Side-chain changes in a minibinder against UDP-N-acetylglucosamine kinase

Target, UDP-N-acetylglucosamine kinase from Mycobacteriales: MIDLGRSFIAETVFSHPSKLDLIRTAHRAGFTVVLHAMLIPEDLAVERVRHRVRAGGHDVPETKVRERHRRLWTPVTDAIALSDVATVYDNSRLRGPRIVARLSGGMTIGSPDWPAWAPEILRSRWPD

Starting binder, 63 residues: MKIRLIYEGPNAERPPDGGLDPETRKRLIEEAAKKLPPGKRAAAVIFLYPEDKEFERIYEVEN

Folding the sequences together gives this model.
């Protein structure tokens, strides 16, 4: 059980848009919300699913992987905007995640460094 | 400062495909725990991965 007087760290996914409720609930409970968003391009999402299938996992059609990935951008953008502090990472690189945006109260600190593959919703909301 | 796993949801044996390698994950989580605001409201630190399968881990942070 989460103690309202103690900080916690959650690792989660945007499997469904209702995951914004985690942020809303944390705010209602009096927490400061600190978000770390790990972004990857659509092609990499497809490749990682293919790797999982080769290792014996369930197959998911490429078109469904792409559709699901595209649908994540709106709730991810909303999550970034709703958080008290957010750090956005490009997690497509072999060398590890790279910070591409820092935000406070939904406003960027400095200029973002969006990767070429970043969707228009992020670029238009927080121009670099 | 101590970090204790208190909840582990489904699919925990297979980390998210869009997530972090184990060593980077450990480092970033530990860094986040160290940078929690002192003397302020408790923080909910959320690491969000792009993934279509359900996954959740929750850690309690104790100073």
């Amino acid at each position: 059980m989460i103690d309202l007087g103690r900080s916690f760290i959650a690792e989660t996914v945007f499997s469904h848009p209702s995951k914004l409720d985690l942020i809303r609930t944390a705010h209602r409970a009096g927490f400061t919300v600190v978000l770390h968003a790990m972004l990857i391009p659509e092609d990499l999402a497809v490749e990682r699913v293919r790797h999982r299938v080769r290792a014996g996992g369930h197959d998911v059609p490429e078109t469904k992987v792409r559709e699901r990935h595209r649908r994540l951008w709106t709730p991810v953008t909303d999550a970034i905007a709703l958080s008290d502090v957010a750090t956005v990472y490009d997690n497509s690189r072999l060398r590890g995640p790279r910070i591409v945006a820092r935000l406070s109260g939904g406003m960027t600190i400095g200029s973002p460094d969006w990767p070429a593959w970043a969707p228009e919703i992020l670029r238009s909301r927080w121009p670099d | 400062m101590k970090i204790r796993l208190i909840y582990e949801g489904p699919n925990a044996e297979r980390p998210p495909d869009g997530g972090l390698d184990p060593e980077t994950r450990k480092r970033l989580i530990e860094e986040a725990a160290k940078k929690l605001p002192p003397g302020k409201r408790a923080a909910a630190v959320i690491f969000l991965y792009p993934e279509d399968k359900e996954f959740e881990r929750i850690y309690e942070v104790e100073n």

The binder's second strand lies between two target strands, pairing with F8 to T12 on one side and T32 to M38 on the other. Its third strand also follows the first stretch, while its loops reach the target's R48, R52 and R68. All structures and binding effects here are computed predictions, not measurements.

Design 1 combines D17N, A43G, F55Y and I58L. Binder D17 forms a salt bridge with target R52, A43 pairs with target F8, F55 touches target E11 and V13, and I58 meets target I2 and F8. Predicted affinity holds steady. N17 trades the bridge for a hydrogen bond to target A45, and the backbone bonds at 43 and 55 survive.

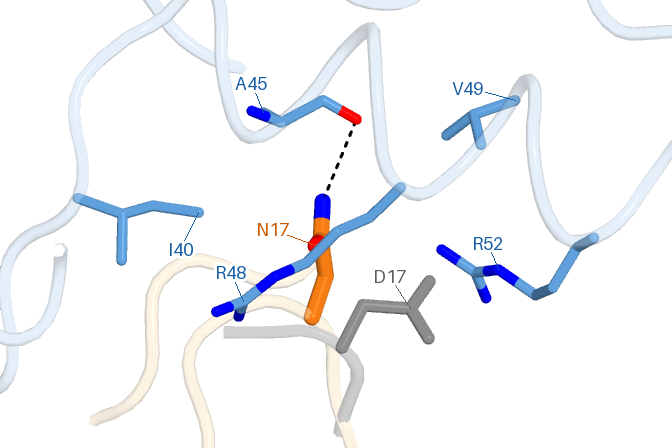
D17N near target A45, R48 and R52, with the old side chain gray, the new one orange and target residues blue. Dashes in these pictures mark polar contacts in a single prediction; some don't hold up in repeat predictions, and the text doesn't count them.

Design 2 tries D17P alone, removing the same bridge. No effect on binding is expected. Proline rests against target R48 and R52, so the charge seems dispensable.

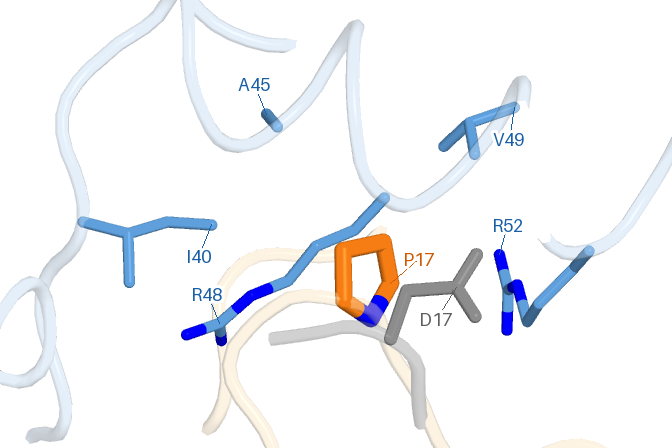
D17P beside target R48 and R52.

Design 3 makes A44M, I46H, E51I and V61Q. Binder A44 sits against target F8 and F31, I46 against L22 and L35, E51 bridges to R52, and V61 touches I9. Predicted affinity falls sharply. The binder shifts, with M44 and H46 now pairing along target F8 to T12. Larger or more polar side chains may fit the original hydrophobic sites poorly, though no change is isolated.

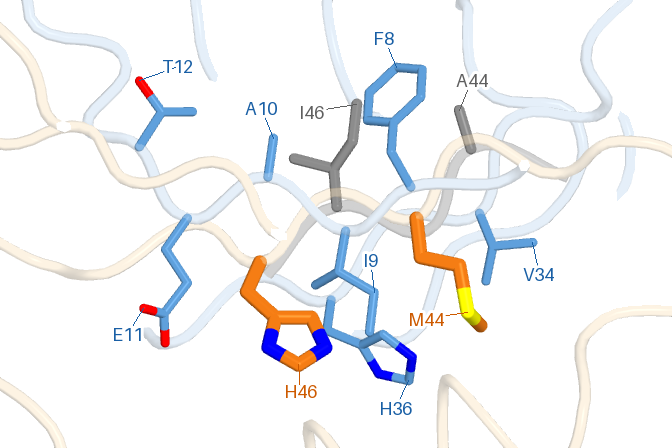
I46H and A44M with target F8 to T12, V34 and H36.

Design 4 pairs L20I with F47L. Binder L20 touches target M38 and P97, and F47 spans target I9, E11, H36 and M38. The pair is expected to hurt binding. I20 keeps only M38 and L47 only E11 as side-chain partners, suggesting thinner coverage of the sheet.

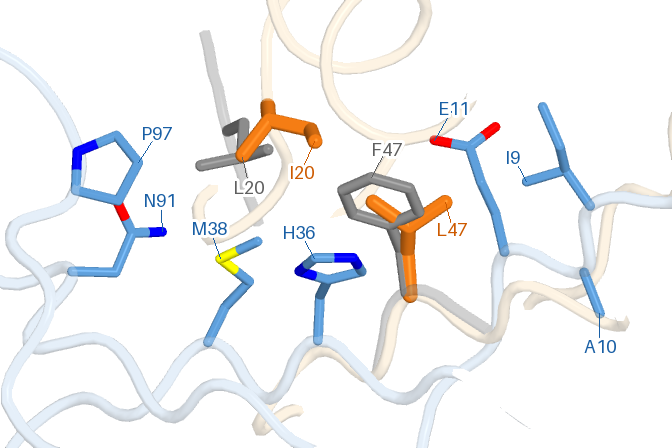
F47L and L20I near target I9, E11, H36, M38 and P97.

Design 5 replaces the same ring through F47M. Predicted binding is about unchanged. M47 moves to target T12 and F14 and pairs with H36 and M38, perhaps offsetting the contacts it leaves.

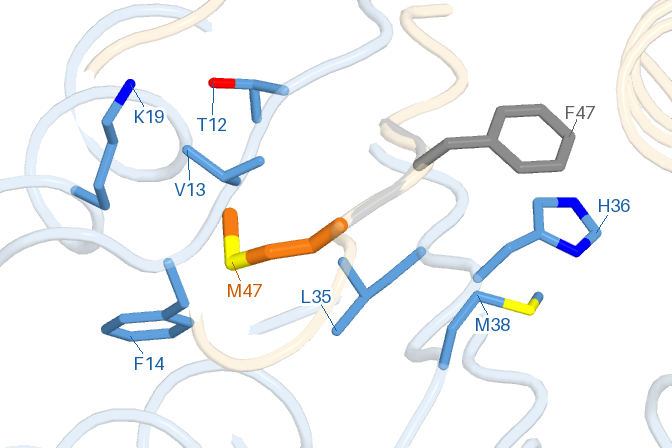
F47M near target T12, F14, H36 and M38.

Design 6 makes K53P and F55I. Binder K53 lies near the like charge of target R52, and F55 covers target E11 and V13. Predicted affinity stays level. The repulsion goes and I55 pairs with V13, but other contacts lapse, including binder L20 with target M38.

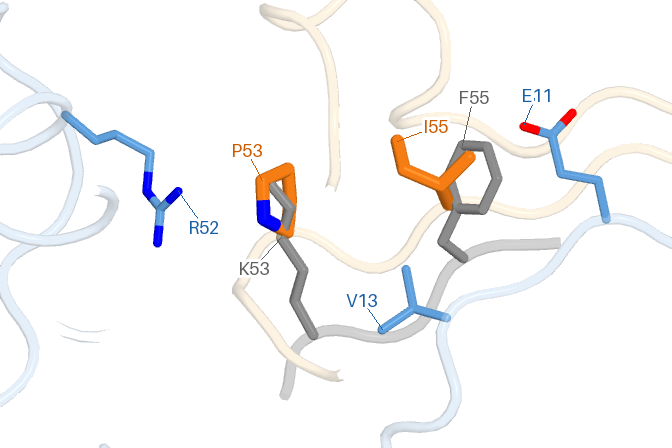
F55I and K53P with target E11, V13 and R52.

Design 7 makes F55L, E56K, I58L and Y59D in the third strand. Binder F55 and I58 touch target V13 and F8 respectively, E56 grazes target T12, and Y59 pairs with target I9 and hydrogen-bonds to E11. The set is predicted to impair binding severely. The binder shifts, and positions 56, 58 and 59 are left without steady contacts. An aspartate near acidic E11 is one possible cause.

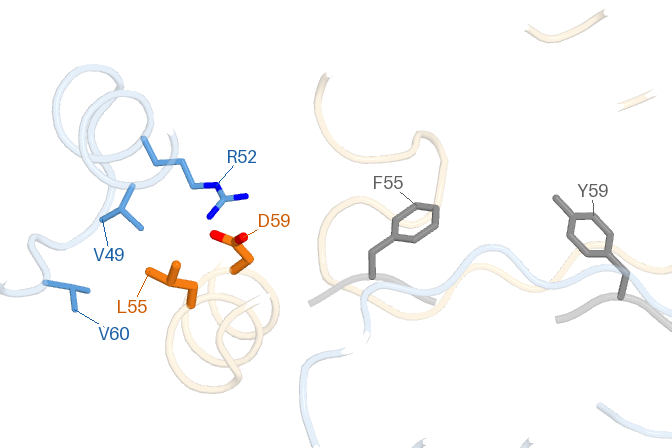
F55L and Y59D with target V49, R52 and V60, the old binder overlaid on the new pose.

Design 8 tests D52S, where the aspartate bridges to target R68. The change is predicted to be neutral. Serine still touches R68, so this bridge apparently adds little.

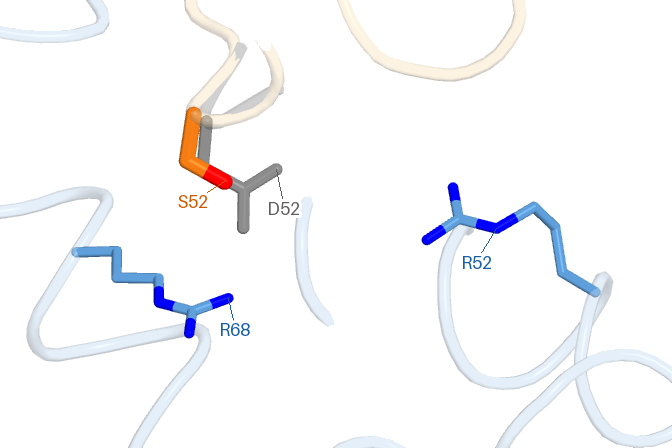
D52S near target R52 and R68.

Design 9 makes Y49L and P50S. Binder Y49 hydrogen-bonds to target E11 and touches M38, while P50 meets target M38 and I40. Predicted affinity rises, and this becomes the best design so far. The second strand slides by one residue, so V45 now meets target L22 and L35, and L48 takes the old tyrosine's place. L49 enters a pocket of target F14, L39, H69 and W73, while S50 only brushes V13. Filling that largely hydrophobic pocket may explain the gain, although losing proline could also free the strand.

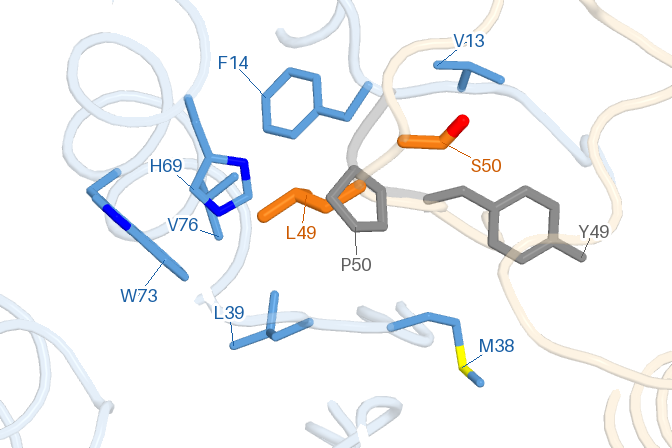
Y49L and P50S with target V13, F14, L39, H69 and W73.

Design 10 adds P37H, A43I, I46L and E62D to this new background. Binder P37 grazes target T32, A43 sits against F8 and F31, I46 covers I9, E11 and H36, and E62 bridges to R6. Together they are expected to reduce affinity. I43 adds target V33, but L46 loses I9 and the shorter D62 loses its bridge, and either loss could matter.

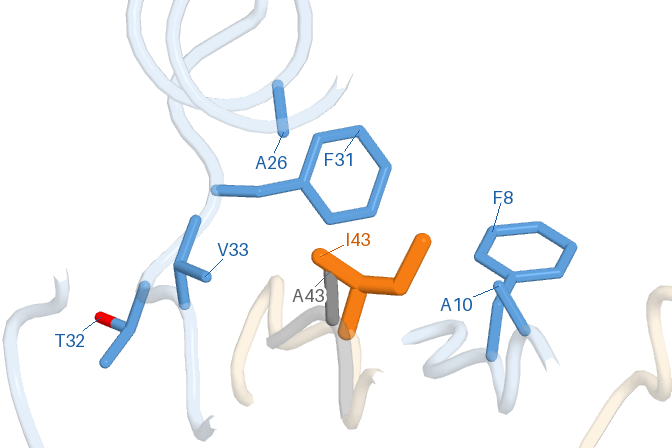
A43I among target F8, F31 and V33.

Design 11 makes P15L at a loop position with no steady target contact. Predicted affinity hardly moves. The leucine finds no lasting partner either.

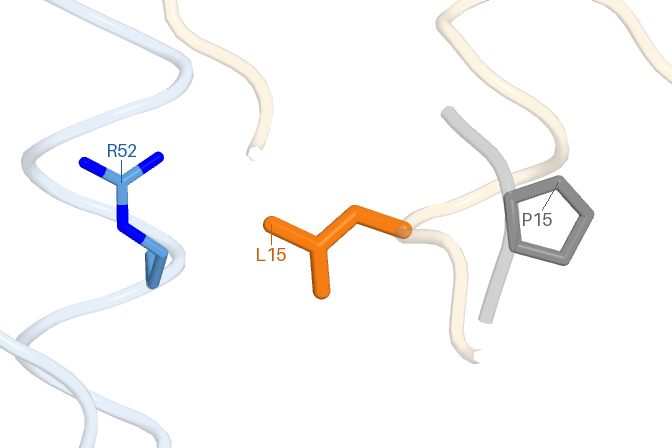
P15L with target R52, the old binder overlaid on the new pose.

Design 12 combines A44V, L49T, E51D and E54R. Binder A44 touches target I9, L49 fills its pocket, E51 meets target V65, and E54 bridges to target K19. The combination is predicted to impair binding. V44 keeps its contacts and D51 gains a bridge to target R52, but T49 loses F14, H69 and W73, and R54 loses K19. The emptier pocket and reversed charge are both plausible causes.

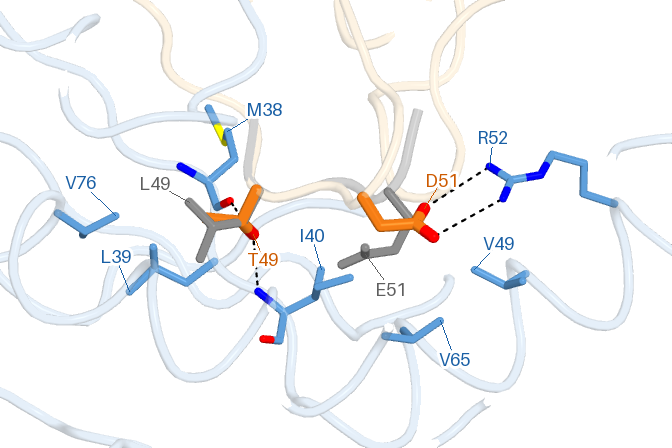
L49T and E51D near target L39, R52 and V65.

Design 13 is Y59V, at the tyrosine that touches target I9 and hydrogen-bonds to E11. Predicted affinity falls. Valine preserves both the backbone pairing and the contact with I9, which points to the lost E11 bond as the cost.

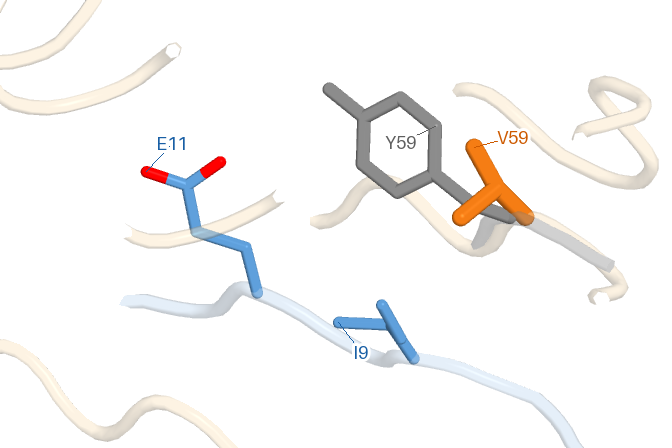
Y59V beside target I9 and E11.

Design 14 makes Y7F, G19E, L36F and A44P. Binder Y7 has no steady contact, G19 and L36 only skim the target, and A44 pairs with target F8 and A10. This is expected to hurt binding greatly. F36 gains target T32 and V34, but P44 loses the F8 pairing. Proline has no backbone NH to donate, making it the likeliest cause among the four.

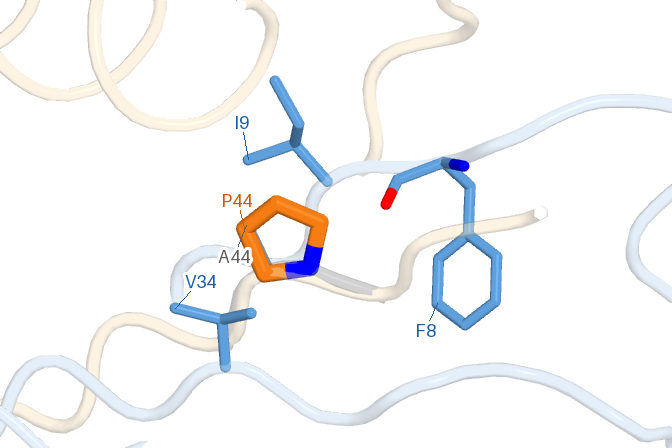
A44P with target F8, I9 and V34.

Design 15 brings together P15L, G18Q, L48Y and E56M. Binder P15 has no steady partner, G18 bonds through its backbone to target R48 and N91, L48 touches target M38, and E56 touches target T12. The set is expected to enhance affinity and becomes the best design so far. Y48 keeps M38 and hydrogen-bonds to E11, restoring what Y49 did before the strand slid. L15 now touches E11, Q18 keeps only N91, and M56 stays against T12. The tyrosine is an appealing explanation, but it is not tested alone.

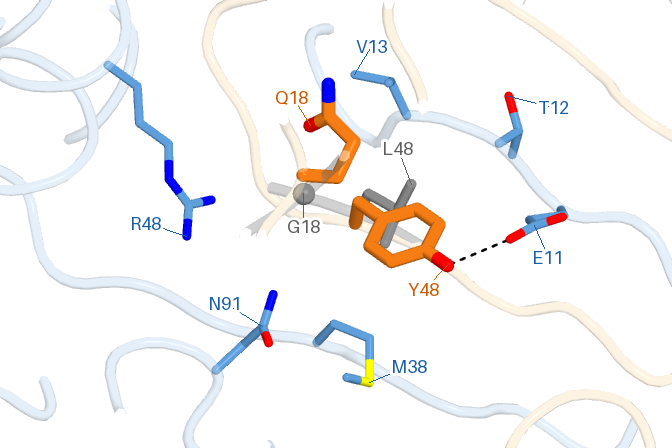
L48Y and G18Q near target E11, M38, R48 and N91.

Design 16 tries V45I, where valine lies against target L22 and L35. Predicted binding is essentially the same. Isoleucine also reaches target I23, so the site seems to have room for an extra carbon without rewarding it.

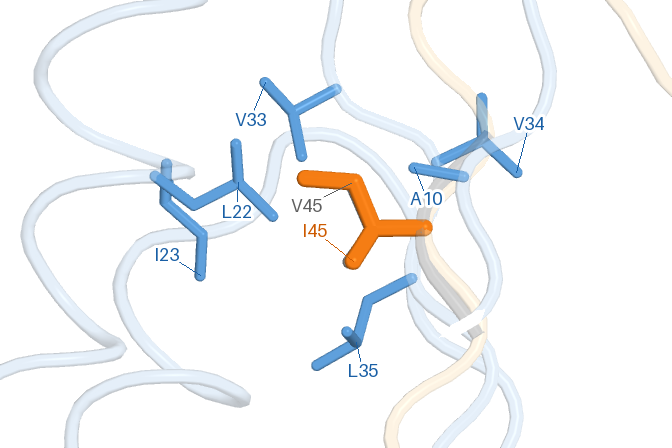
V45I among target L22, I23 and L35.

Design 17 makes R14Q, R41F, L49R and E62Y. Binder R14 lies against the like charge of target R52, R41 hydrogen-bonds to the backbone of target A29, L49 occupies its pocket, and E62 bridges to target R6. Predicted affinity drops steeply. The repulsion goes, but so do the A29 bond and the R6 bridge. R49 hydrogen-bonds to target H69 yet loses L72 and W73, and a charge probably suits this pocket badly.

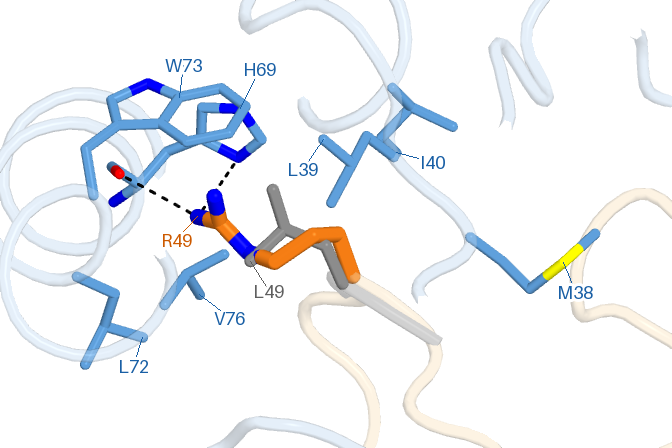
L49R with target L39, H69, L72, W73 and V76.

Design 18 is F55A, where the ring lies over target T12 and V13. The change is expected to help binding, giving a new best design so far. A55 still touches V13 and now pairs with its backbone, while binder L15 reaches target T12 and Q18 reaches V13. Removing bulk may let the strand and loop settle closer. Tyrosine and isoleucine, which came with no predicted gain in earlier combinations, are also bulky.

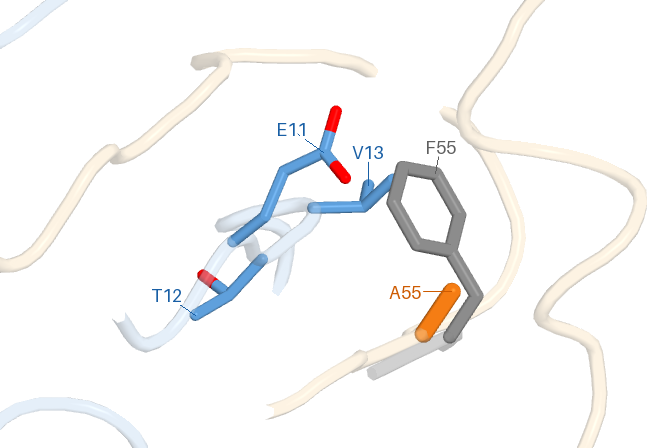
F55A beside target E11, T12 and V13.

Design 19 makes L36N and A55S. Binder L36 lightly touches target S7, F8 and V34, and A55 rests against target V13. The pair is expected to reduce affinity. S55 keeps the V13 backbone pairing but no longer nestles against it, and N36 only brushes S7. Either loss of nonpolar surface could be responsible.

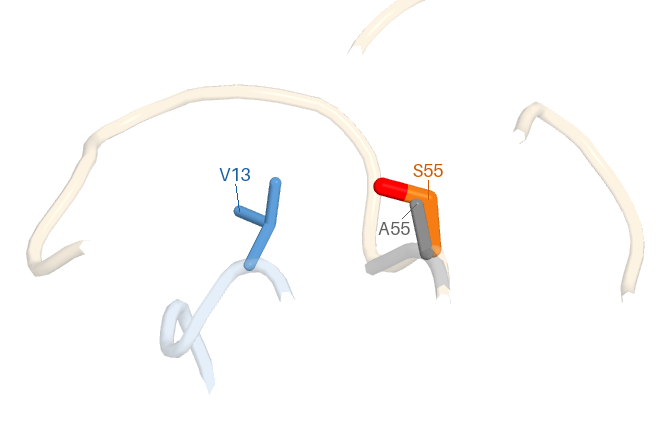
A55S next to target V13.

The best overall is design 18, which carries P15L, G18Q, L48Y, Y49L, P50S, F55A and E56M. It has a confidently modelled interface and is predicted to bind far better than the start.

Final binder: MKIRLIYEGPNAERLPDQGLDPETRKRLIEEAAKKLPPGKRAAAVIFYLSEDKEAMRIYEVEN

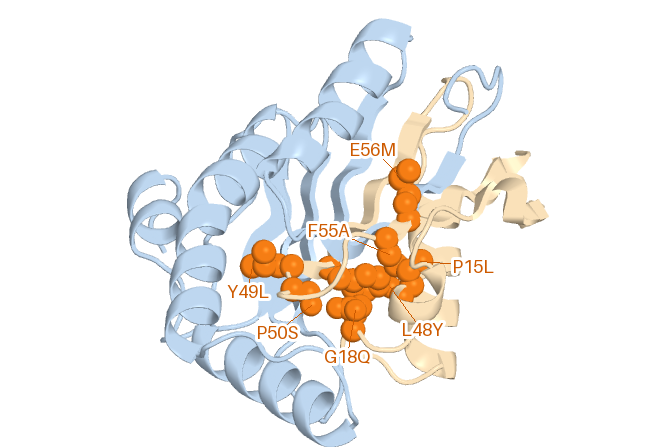
The final complex, with the target pale blue, the binder pale orange and side chains that differ from the start as orange spheres.

The predictions favor a binder that completes the target's sheet, with residues 41 to 50 pairing between its two strands and residues 55 to 61 following target S7 to V13. Along the central strand, the best design has alanines at 42 to 44, valine at 45 (isoleucine does as well) against target L22 and L35, isoleucine at 46 over target I9, and phenylalanine at 47 among target F14, I23 and L35. Leucine is favored at 49, in the pocket of target L39, H69, L72 and W73. Tyrosines at 48 and 59 supply hydrogen bonds to target E11, and alanine suits position 55 beside target V13, with the clearest evidence for Y59 and A55.

Glutamates at binder 54 and 62, facing target K19 and R6, appear worth keeping, whereas the starting bridges from D17 and D52 look optional. The predictions argue against shortening Y59 and, less certainly because these came in combinations, against proline within the pairing strand, polar or charged residues at 49, and polar replacements for the nonpolar residues at 36 and 55.